Shaping a minibinder for a DUF4232 domain-containing protein

How can a small helical protein hold onto a surface where charged side chains, exposed backbone and greasy patches lie side by side? Covering a hydrophobic group is usually favorable, but taking water away from a polar one carries a cost unless a partner replaces it. That is the problem posed by our target, a DUF4232 domain-containing protein from Pseudonocardiaceae.

Target sequence: MSRTTTALVATAAILAAGGAAGASASAGASPEPVAAAASVPTCRSAGLDIAFGEVQGTAGTTYREIALVNRGLRPCALRGFPGVSYVDQQGDQVGPAAERVGGPGEVLVLPRGGTATADVGFVRVGNFDPEVCHPVPVWGVRVFPPDGTEPLYLPLDGEHGCADARVGSHLTVASVRS

Starting minibinder, 77 residues: WKDFLLKLTPIIAEIMKFAFDEEDVEAATLEMEQIALNNDDPKIAISKYMDVVKAIIIYGKKLIEYDFNNKNGLKPQ

Predicted structure:
């Protein structure tokens, strides 16, 4: 029900026309296979399922995989870092968004049903002075896919985040990988 | 069997218009038609066709749920 899919297809066709003109059969400018491949749209949040995956605890940080599964009808692409932040029961952000760690990775093209994962580190709030952290309960996390503008949500029962940004980020996020 | 799949495709496309944008309807219609026209083995063709129908159902349900949650201003609990 979104016009944004139309804009993505049209935008990709416009951008690819210049790059692939030399591959035409020939007698003139024509659509090129490279133009069609370059039109793979960015994955939209509405077309993605989100879930937690593998969990590993360290002394100070819990690492959770976040899985994004393409449930749309067409292949779509992802590259880079999800935006991850805690939210409270009203959906308001608690503390700063996750700090990016590592490099941005490669472009992933997810076929229908394909999965990308990202590692998110959750620093335990007990590592921080409570008078600096101001721990508050959170509902869970809000996740923006890389380059996405629409959120996805995952609940986390019994978790707390630091309301005060002075502790810095108590979340980390790696780029998406296959 | 090809005729059956080709006759069924526009019916599915009309149903899709209730929840899907025009680009998704066009892409799914083309894919279903290509499966029906370009496969000589009915087992393979029907299996591929049904995979598209399953994807349409899954994504349609998700789109409806996503739009409902966003319009109500609350996250799913």
């Amino acid at each position: 029900m979104s016009r944004t899919t139309t804009a993505l297809v049209a935008t990709a066709a416009i951008l690819a026309a210049g790059g692939a003109a030399g591959a035409s059969a020939s007698a003139g400018a024509s659509p090129e296979p490279v133009a069609a491949a370059a039109s793979v749209p960015t994955c939209r949040s509405a077309g993605l399922d989100i879930a937690f995956g593998e969990v590993q605890g360290t002394a100070g940080t819990t690492y959770r995989e976040i899985a994004l599964v393409n449930r749309g009808l067409r292949p779509c692409a992802l590259r880079g870092f999800p935006g991850v932040s805690y939210v409270d029961q009203q959906g308001d952000q608690v503390g700063p968004a996750a700090e990016r760690v590592g490099g941005p990775g490669e472009v992933l093209v997810l076929p229908r049903g394909g999965t990308a994962t990202a590692d998110v580190g959750f620093v335990r709030v007990g590592n921080f002075d409570p008078e600096v952290c101001h721990p508050v309960p959170v509902w869970g996390v809000r996740v923006f896919p890389p380059d996405g503008t629409e959120p996805l949500y995952l609940p986390l029962d019994g978790e707390h985040g630091c309301a005060d940004a002075r502790v810095g980020s108590h979340l980390t996020v790696a780029s998406v990988r296959s | 069997w090809k005729d059956f799949l080709l006759k069924l495709t526009p019916i599915i496309a009309e149903i899709m218009k209730f929840a899907f944008d025009e680009e998704d309807v066009e892409a799914a219609t083309l894919e279903m038609e290509q499966i029906a026209l370009n496969n000589d083995d009915p087992k393979i063709a029907i299996s591929k066709y049904m995979d598209v129908v399953k994807a349409i159902i899954i994504y349609g349900k998700k789109l409806i749920e996503y739009d409902f949650n966003n319009k109500n201003g609350l996250k799913p609990q």

Each step makes one mutation in the parent, the best binder so far. All structures and binding outcomes here are computer predictions, not measurements.

Step 1. Problem: Is it true, as a colleague thinks, that the Y59W variant is predicted to bind more poorly than the parent? Solution: Yes, far more poorly. In the binder's third helix, Tyr59 rests against the target's Gly47, Arg71, Gly72 and Leu73. With tryptophan, no reliable binding arrangement emerges. Glycines let a ring lie close to the backbone, and the larger indole may not fit that space.

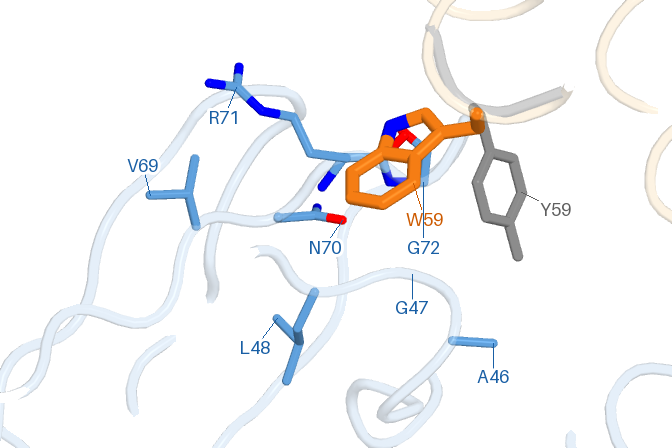
Y59W overlaid on the parent's pose, with the old side chain gray, the new one orange, and target residues including Gly47, Arg71 and Gly72 blue. Here and below, any dashes link polar atoms that lie close in one sampled model; the text follows the consensus of the predictions, so the two can differ.

Step 2. Problem: How does E31Q fare against the parent? Solution: It is predicted to fare much worse. Glu31, in the binder's second helix, forms a salt bridge with the target's Arg112, whereas the variant cannot be placed with confidence. Glutamine is similar in size but neutral, which suggests that the charge matters.

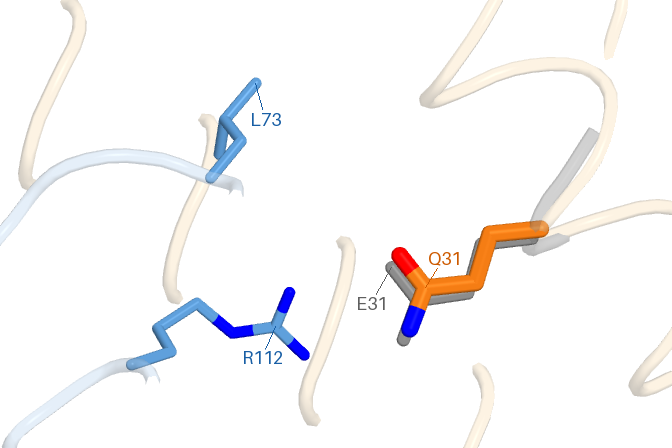
E31Q overlaid on the parent's pose, with the target's Leu73 and Arg112.

Step 3. Problem: Does K62V strengthen the binder's modelled hold? Solution: No, predicted binding gets far weaker. Lys62, in the binder's third helix, touches the target's Gly47 and Leu48, hydrogen-bonds to the Leu48 backbone and pairs with Asp49. Short, nonpolar valine can make neither polar link with its side chain, which probably explains why no convincing complex forms.

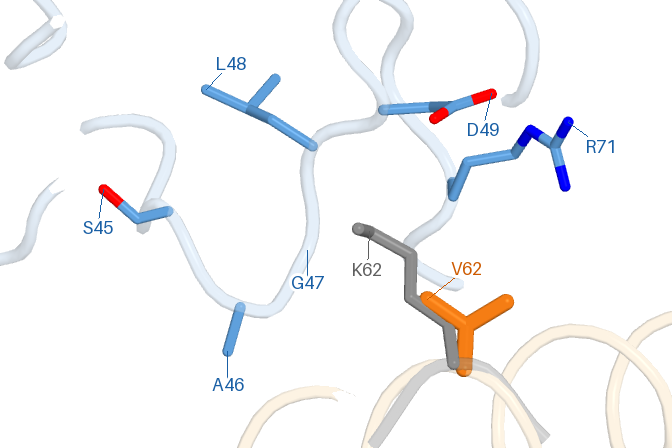
K62V beside the target's Gly47, Leu48 and Asp49.

Step 4. Problem: Where does A55Q land relative to the parent? Solution: Below it in predicted binding. The binder's Ala55, also in the third helix, sits against the target's Arg112. Glutamine leaves the docking uncertain, perhaps because a longer side chain crowds that arginine.

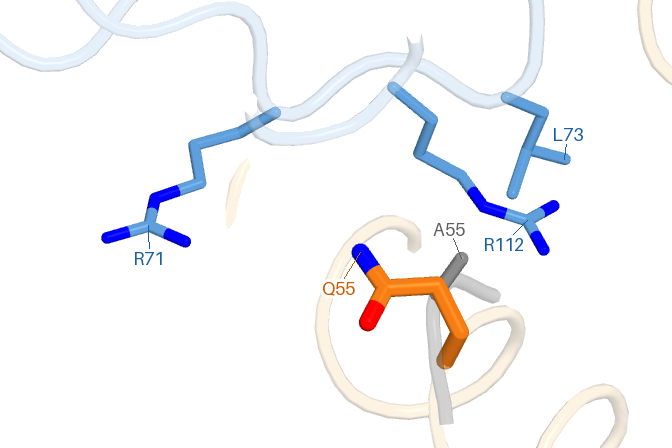
A55Q with the target's Arg71, Leu73 and Arg112.

Step 5. Problem: Is Y59K predicted to be a gain-of-affinity mutation? Solution: No, computed affinity falls sharply. The binder gives up the ring that covers the target's Gly47 and Arg71 to Leu73, and has no dependable placement. Since tryptophan also does badly, this spot seems to prefer a flat ring of tyrosine's size.

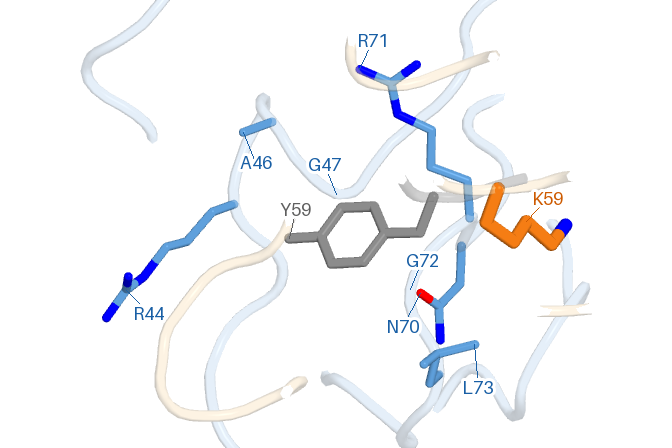
Y59K among the target's Gly47, Arg71, Gly72 and Leu73.

Step 6. Problem: Would you expect F20H to weaken or strengthen the grip? Solution: It weakens the predicted grip. Phe20 reaches from a binder loop to the target's Leu73, while the histidine variant has no well-defined bound position. The smaller, more polar ring is probably a poorer partner for leucine.

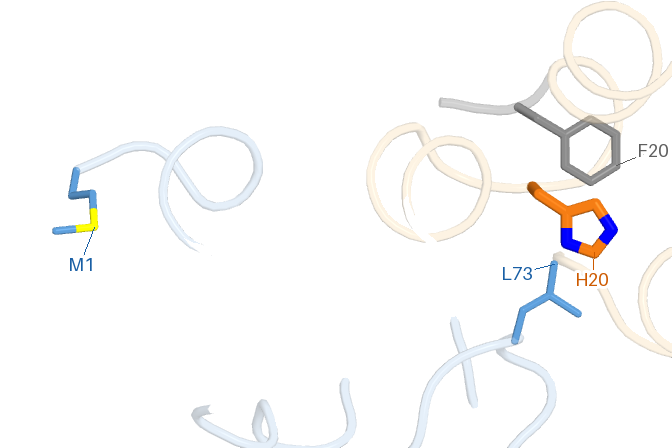
F20H with the target's Met1 and Leu73.

Step 7. Problem: Is it true, as a colleague thinks, that the N70K variant is predicted to bind more poorly than the parent? Solution: No, it is predicted to bind more strongly. Asn70, in the binder's third helix, has no lasting target contact, but lysine forms a salt bridge with the target's Glu150. Its reach and positive charge plausibly account for the gain. The binder also shifts, bringing its Lys62 against the target's Ala46. N70K is carried forward.

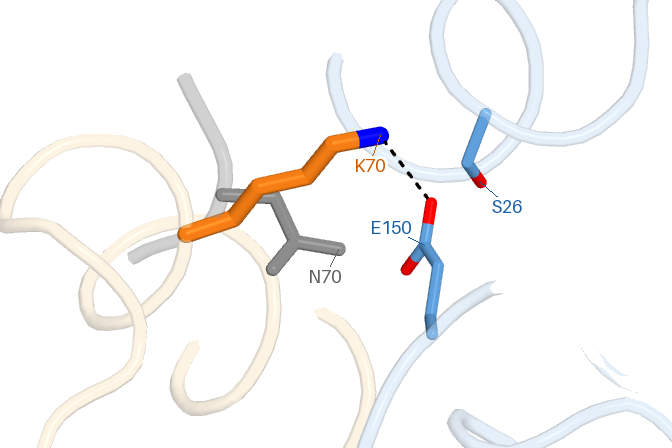
N70K with the target's Ser26 and Glu150, the old binder overlaid on the new pose.

Step 8. Problem: Briefly, how does K62Y fare compared with the parent? Solution: Far worse, by prediction. Replacing the binder's Lys62 removes its salt bridge to the target's Asp49 and its hydrogen bond to the Leu48 backbone, and no trustworthy arrangement remains. Neither valine nor tyrosine substitutes, pointing to a need for a flexible, positive side chain.

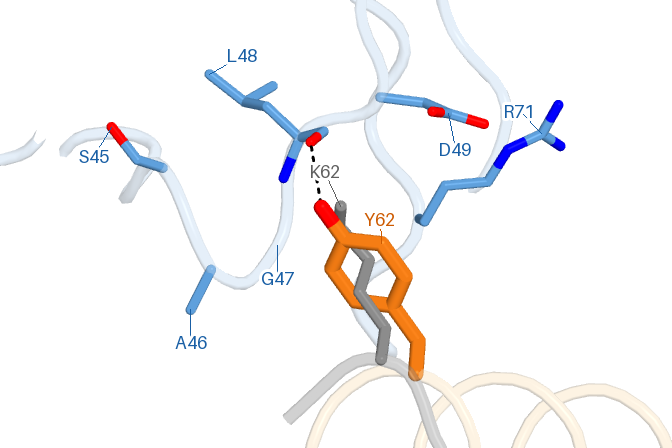
K62Y near the target's Ala46, Gly47, Leu48 and Asp49.

Step 9. Problem: Does E23Q strengthen the modelled hold on the target? Solution: No, predicted binding gets weaker. Glu23, in the binder's second helix, lies against the target's Arg74; glutamine only grazes it, and the binder moves. Even without a salt bridge, opposite charges may help keep these side chains together.

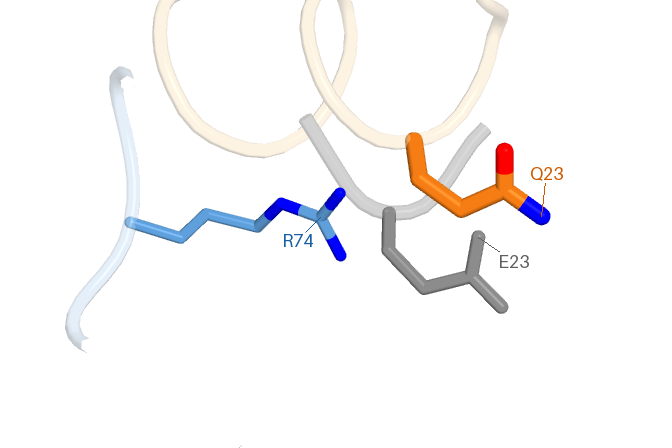
E23Q with the target's Arg74.

Step 10. Problem: Where does E31L stand relative to the parent? Solution: Far below it in computed binding. Leucine still touches the target's Arg112 but cannot form the salt bridge. In the shifted complex, the binder's Asp24 pairs with the target's Arg44, and its Tyr59 and Leu63 meet the target's Ala46. However, binder Ala55 leaves target Arg112, and binder Lys62 no longer nestles against target Gly47 and Leu48. The new contacts apparently do not repay these losses.

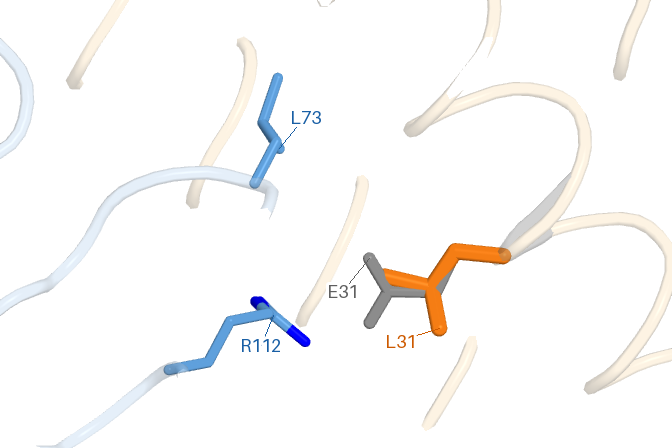
E31L with the target's Leu73 and Arg112, the old binder overlaid on the new pose.

Step 11. Problem: Is E31S expected to bring a gain in affinity? Solution: No, it greatly reduces predicted affinity. Serine cannot form a salt bridge with the target's Arg112, and the binder's placement becomes unreliable. Three neutral replacements of differing size and polarity all do badly, so negative charge is the likely requirement.

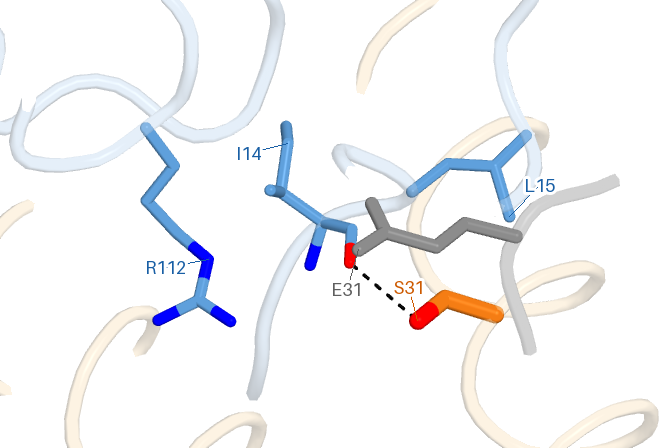
E31S with the target's Ile14, Leu15 and Arg112.

Step 12. Problem: Could you advise whether P10A weakens or strengthens the modelled grip? Solution: It strengthens the predicted grip. Neither residue at this position in the binder's first helix keeps contact with the target, so direct contacts do not explain the gain. Alanine suits a helix better than proline and may steady the fold. As the complex adjusts, binder Tyr66 gains a hydrogen bond to the backbone of target Pro151, and binder Lys75 replaces its neighbor Pro76 against target Trp139. P10A joins N70K in the parent.

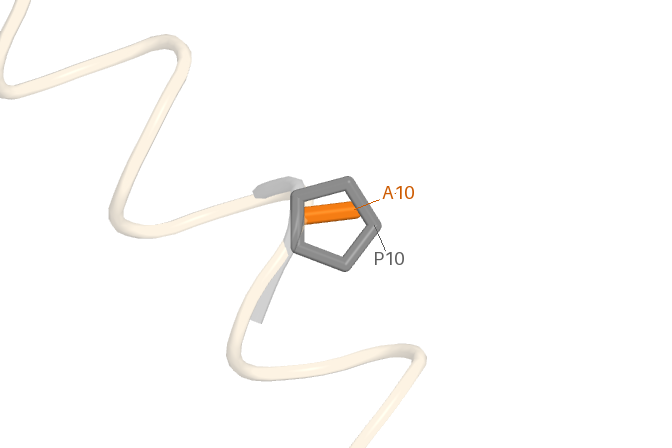
P10A, the old binder overlaid on the new pose, with no target residue near enough to draw.

Step 13. Problem: Is it true, as a colleague thinks, that the D41V variant is predicted to bind more poorly than the parent? Solution: Yes, by a wide margin. Asp41 lies in a binder loop without a steady target partner, yet valine leaves no credible docking. The contacts offer no explanation. Aspartate often supports turns and helix ends, so the fold itself may suffer.

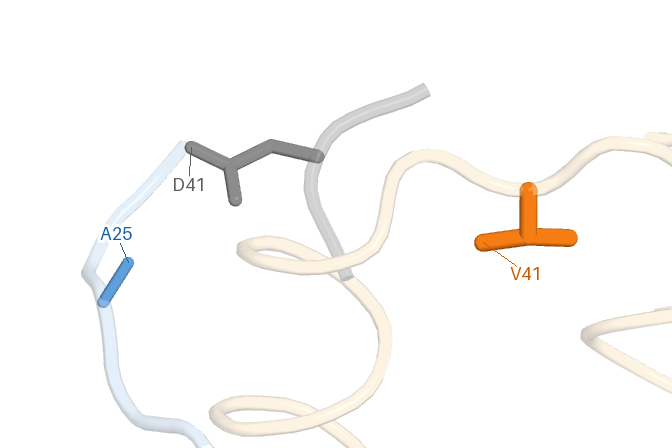
D41V overlaid on the parent's pose, with the target's Ala25.

Step 14. Problem: In short, how does Y66H fare beside the parent? Solution: About equally in predicted binding. Tyr66, in the binder's third helix, touches the target's Ser45 and Ala46 and hydrogen-bonds to the Pro151 backbone. After a shift, histidine keeps the Ala46 contact and bonds to the target's Glu150 instead. The trade looks even, and the parent keeps tyrosine.

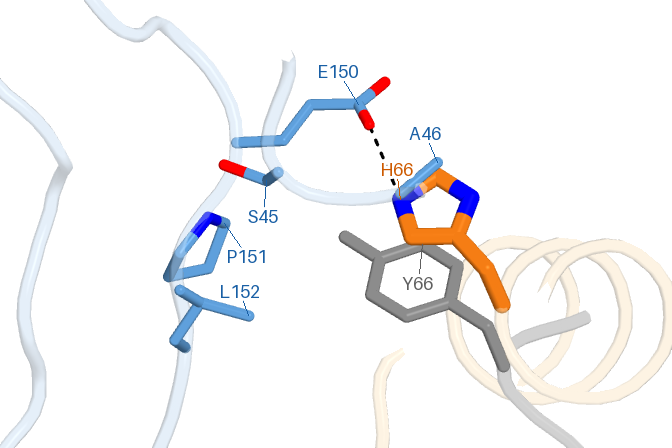
Y66H among the target's Ser45, Ala46, Glu150 and Pro151.

Step 15. Problem: Does F68H tighten the binder's modelled hold? Solution: No, predicted binding weakens. Neither ring at this third-helix position steadily touches the target, so the effect is presumably indirect, perhaps through the binder's own packing. The binder repositions: its Tyr66 and Lys75 lose their hydrogen bonds to the target backbone at Pro151 and Gln89, respectively. Lys75 also leaves the target's Trp139, while binder Pro76 settles against that tryptophan and target Gly91.

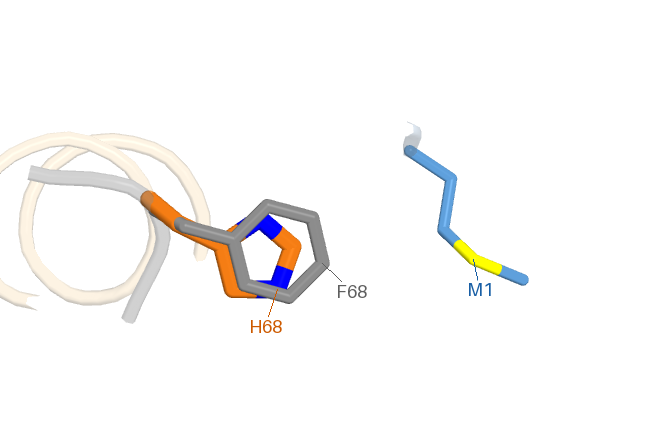
F68H with the target's Met1, the old binder overlaid on the new pose.

Step 16. Problem: Where does K75L land relative to the parent? Solution: Above it in predicted binding. Lys75, in the binder's terminal loop, lies against the target's Trp139 and Tyr153 and hydrogen-bonds to the Gln89 backbone. Leucine gives up that bond but contacts all three residues plus target Gly91, and a shift brings binder Pro76 onto Trp139. A nonpolar side chain probably suits this aromatic patch better. K75L is kept.

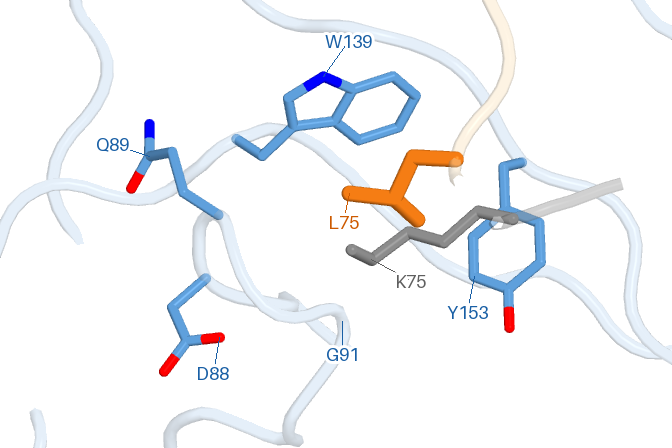
K75L with the target's Gln89, Gly91, Trp139 and Tyr153, the old binder overlaid on the new pose.

The best design overall combines P10A, N70K and K75L, and is predicted to bind far better than the start, with a confidently modelled interface.

Final sequence: WKDFLLKLTAIIAEIMKFAFDEEDVEAATLEMEQIALNNDDPKIAISKYMDVVKAIIIYGKKLIEYDFNKKNGLLPQ

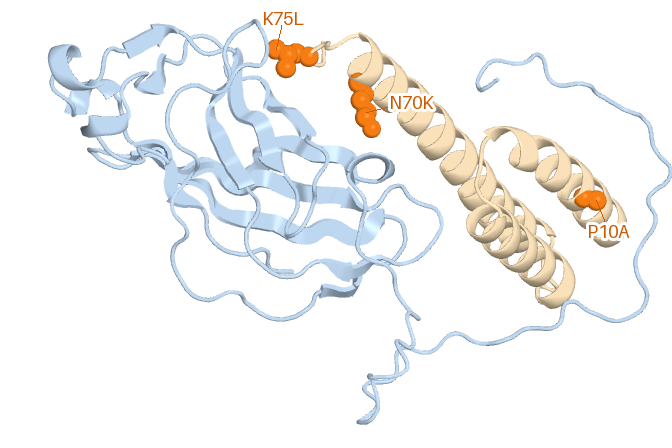
The final complex, with the target pale blue, the binder pale orange, and the side chains from P10A, N70K and K75L as orange spheres.

What does this target want from a binder? The predictions favor a core of three binder residues: tyrosine at 59 over the target's Gly47 and Arg71 to Leu73, lysine at 62 for the target's Asp49 and Leu48 backbone, and glutamate at 31 opposite the target's Arg112. Beside these, they favor a small residue at 55 and a hydrophobic ring at 20, which joins binder Ile56 around the target's Leu73.

Further out, the favored design matches charge with countercharge and nonpolar with nonpolar. Binder Asp21 faces target Arg44, binder Glu23 and Asp24 face target Arg74, and binder Lys70 pairs with target Glu150. The binder's Leu75 and Pro76 cover the target's Trp139 and Tyr153. Position 66 accepts either tyrosine or histidine, both rings that can hydrogen-bond.

The predictions argue against neutralizing binder positions 23, 31 or 62, enlarging 55 or 59, trading the ring at 59 for a charged chain, or making 20 more polar. Away from the interface, they favor alanine over proline at 10 and keeping Asp41 and Phe68, probably because these support the fold that presents the contacts.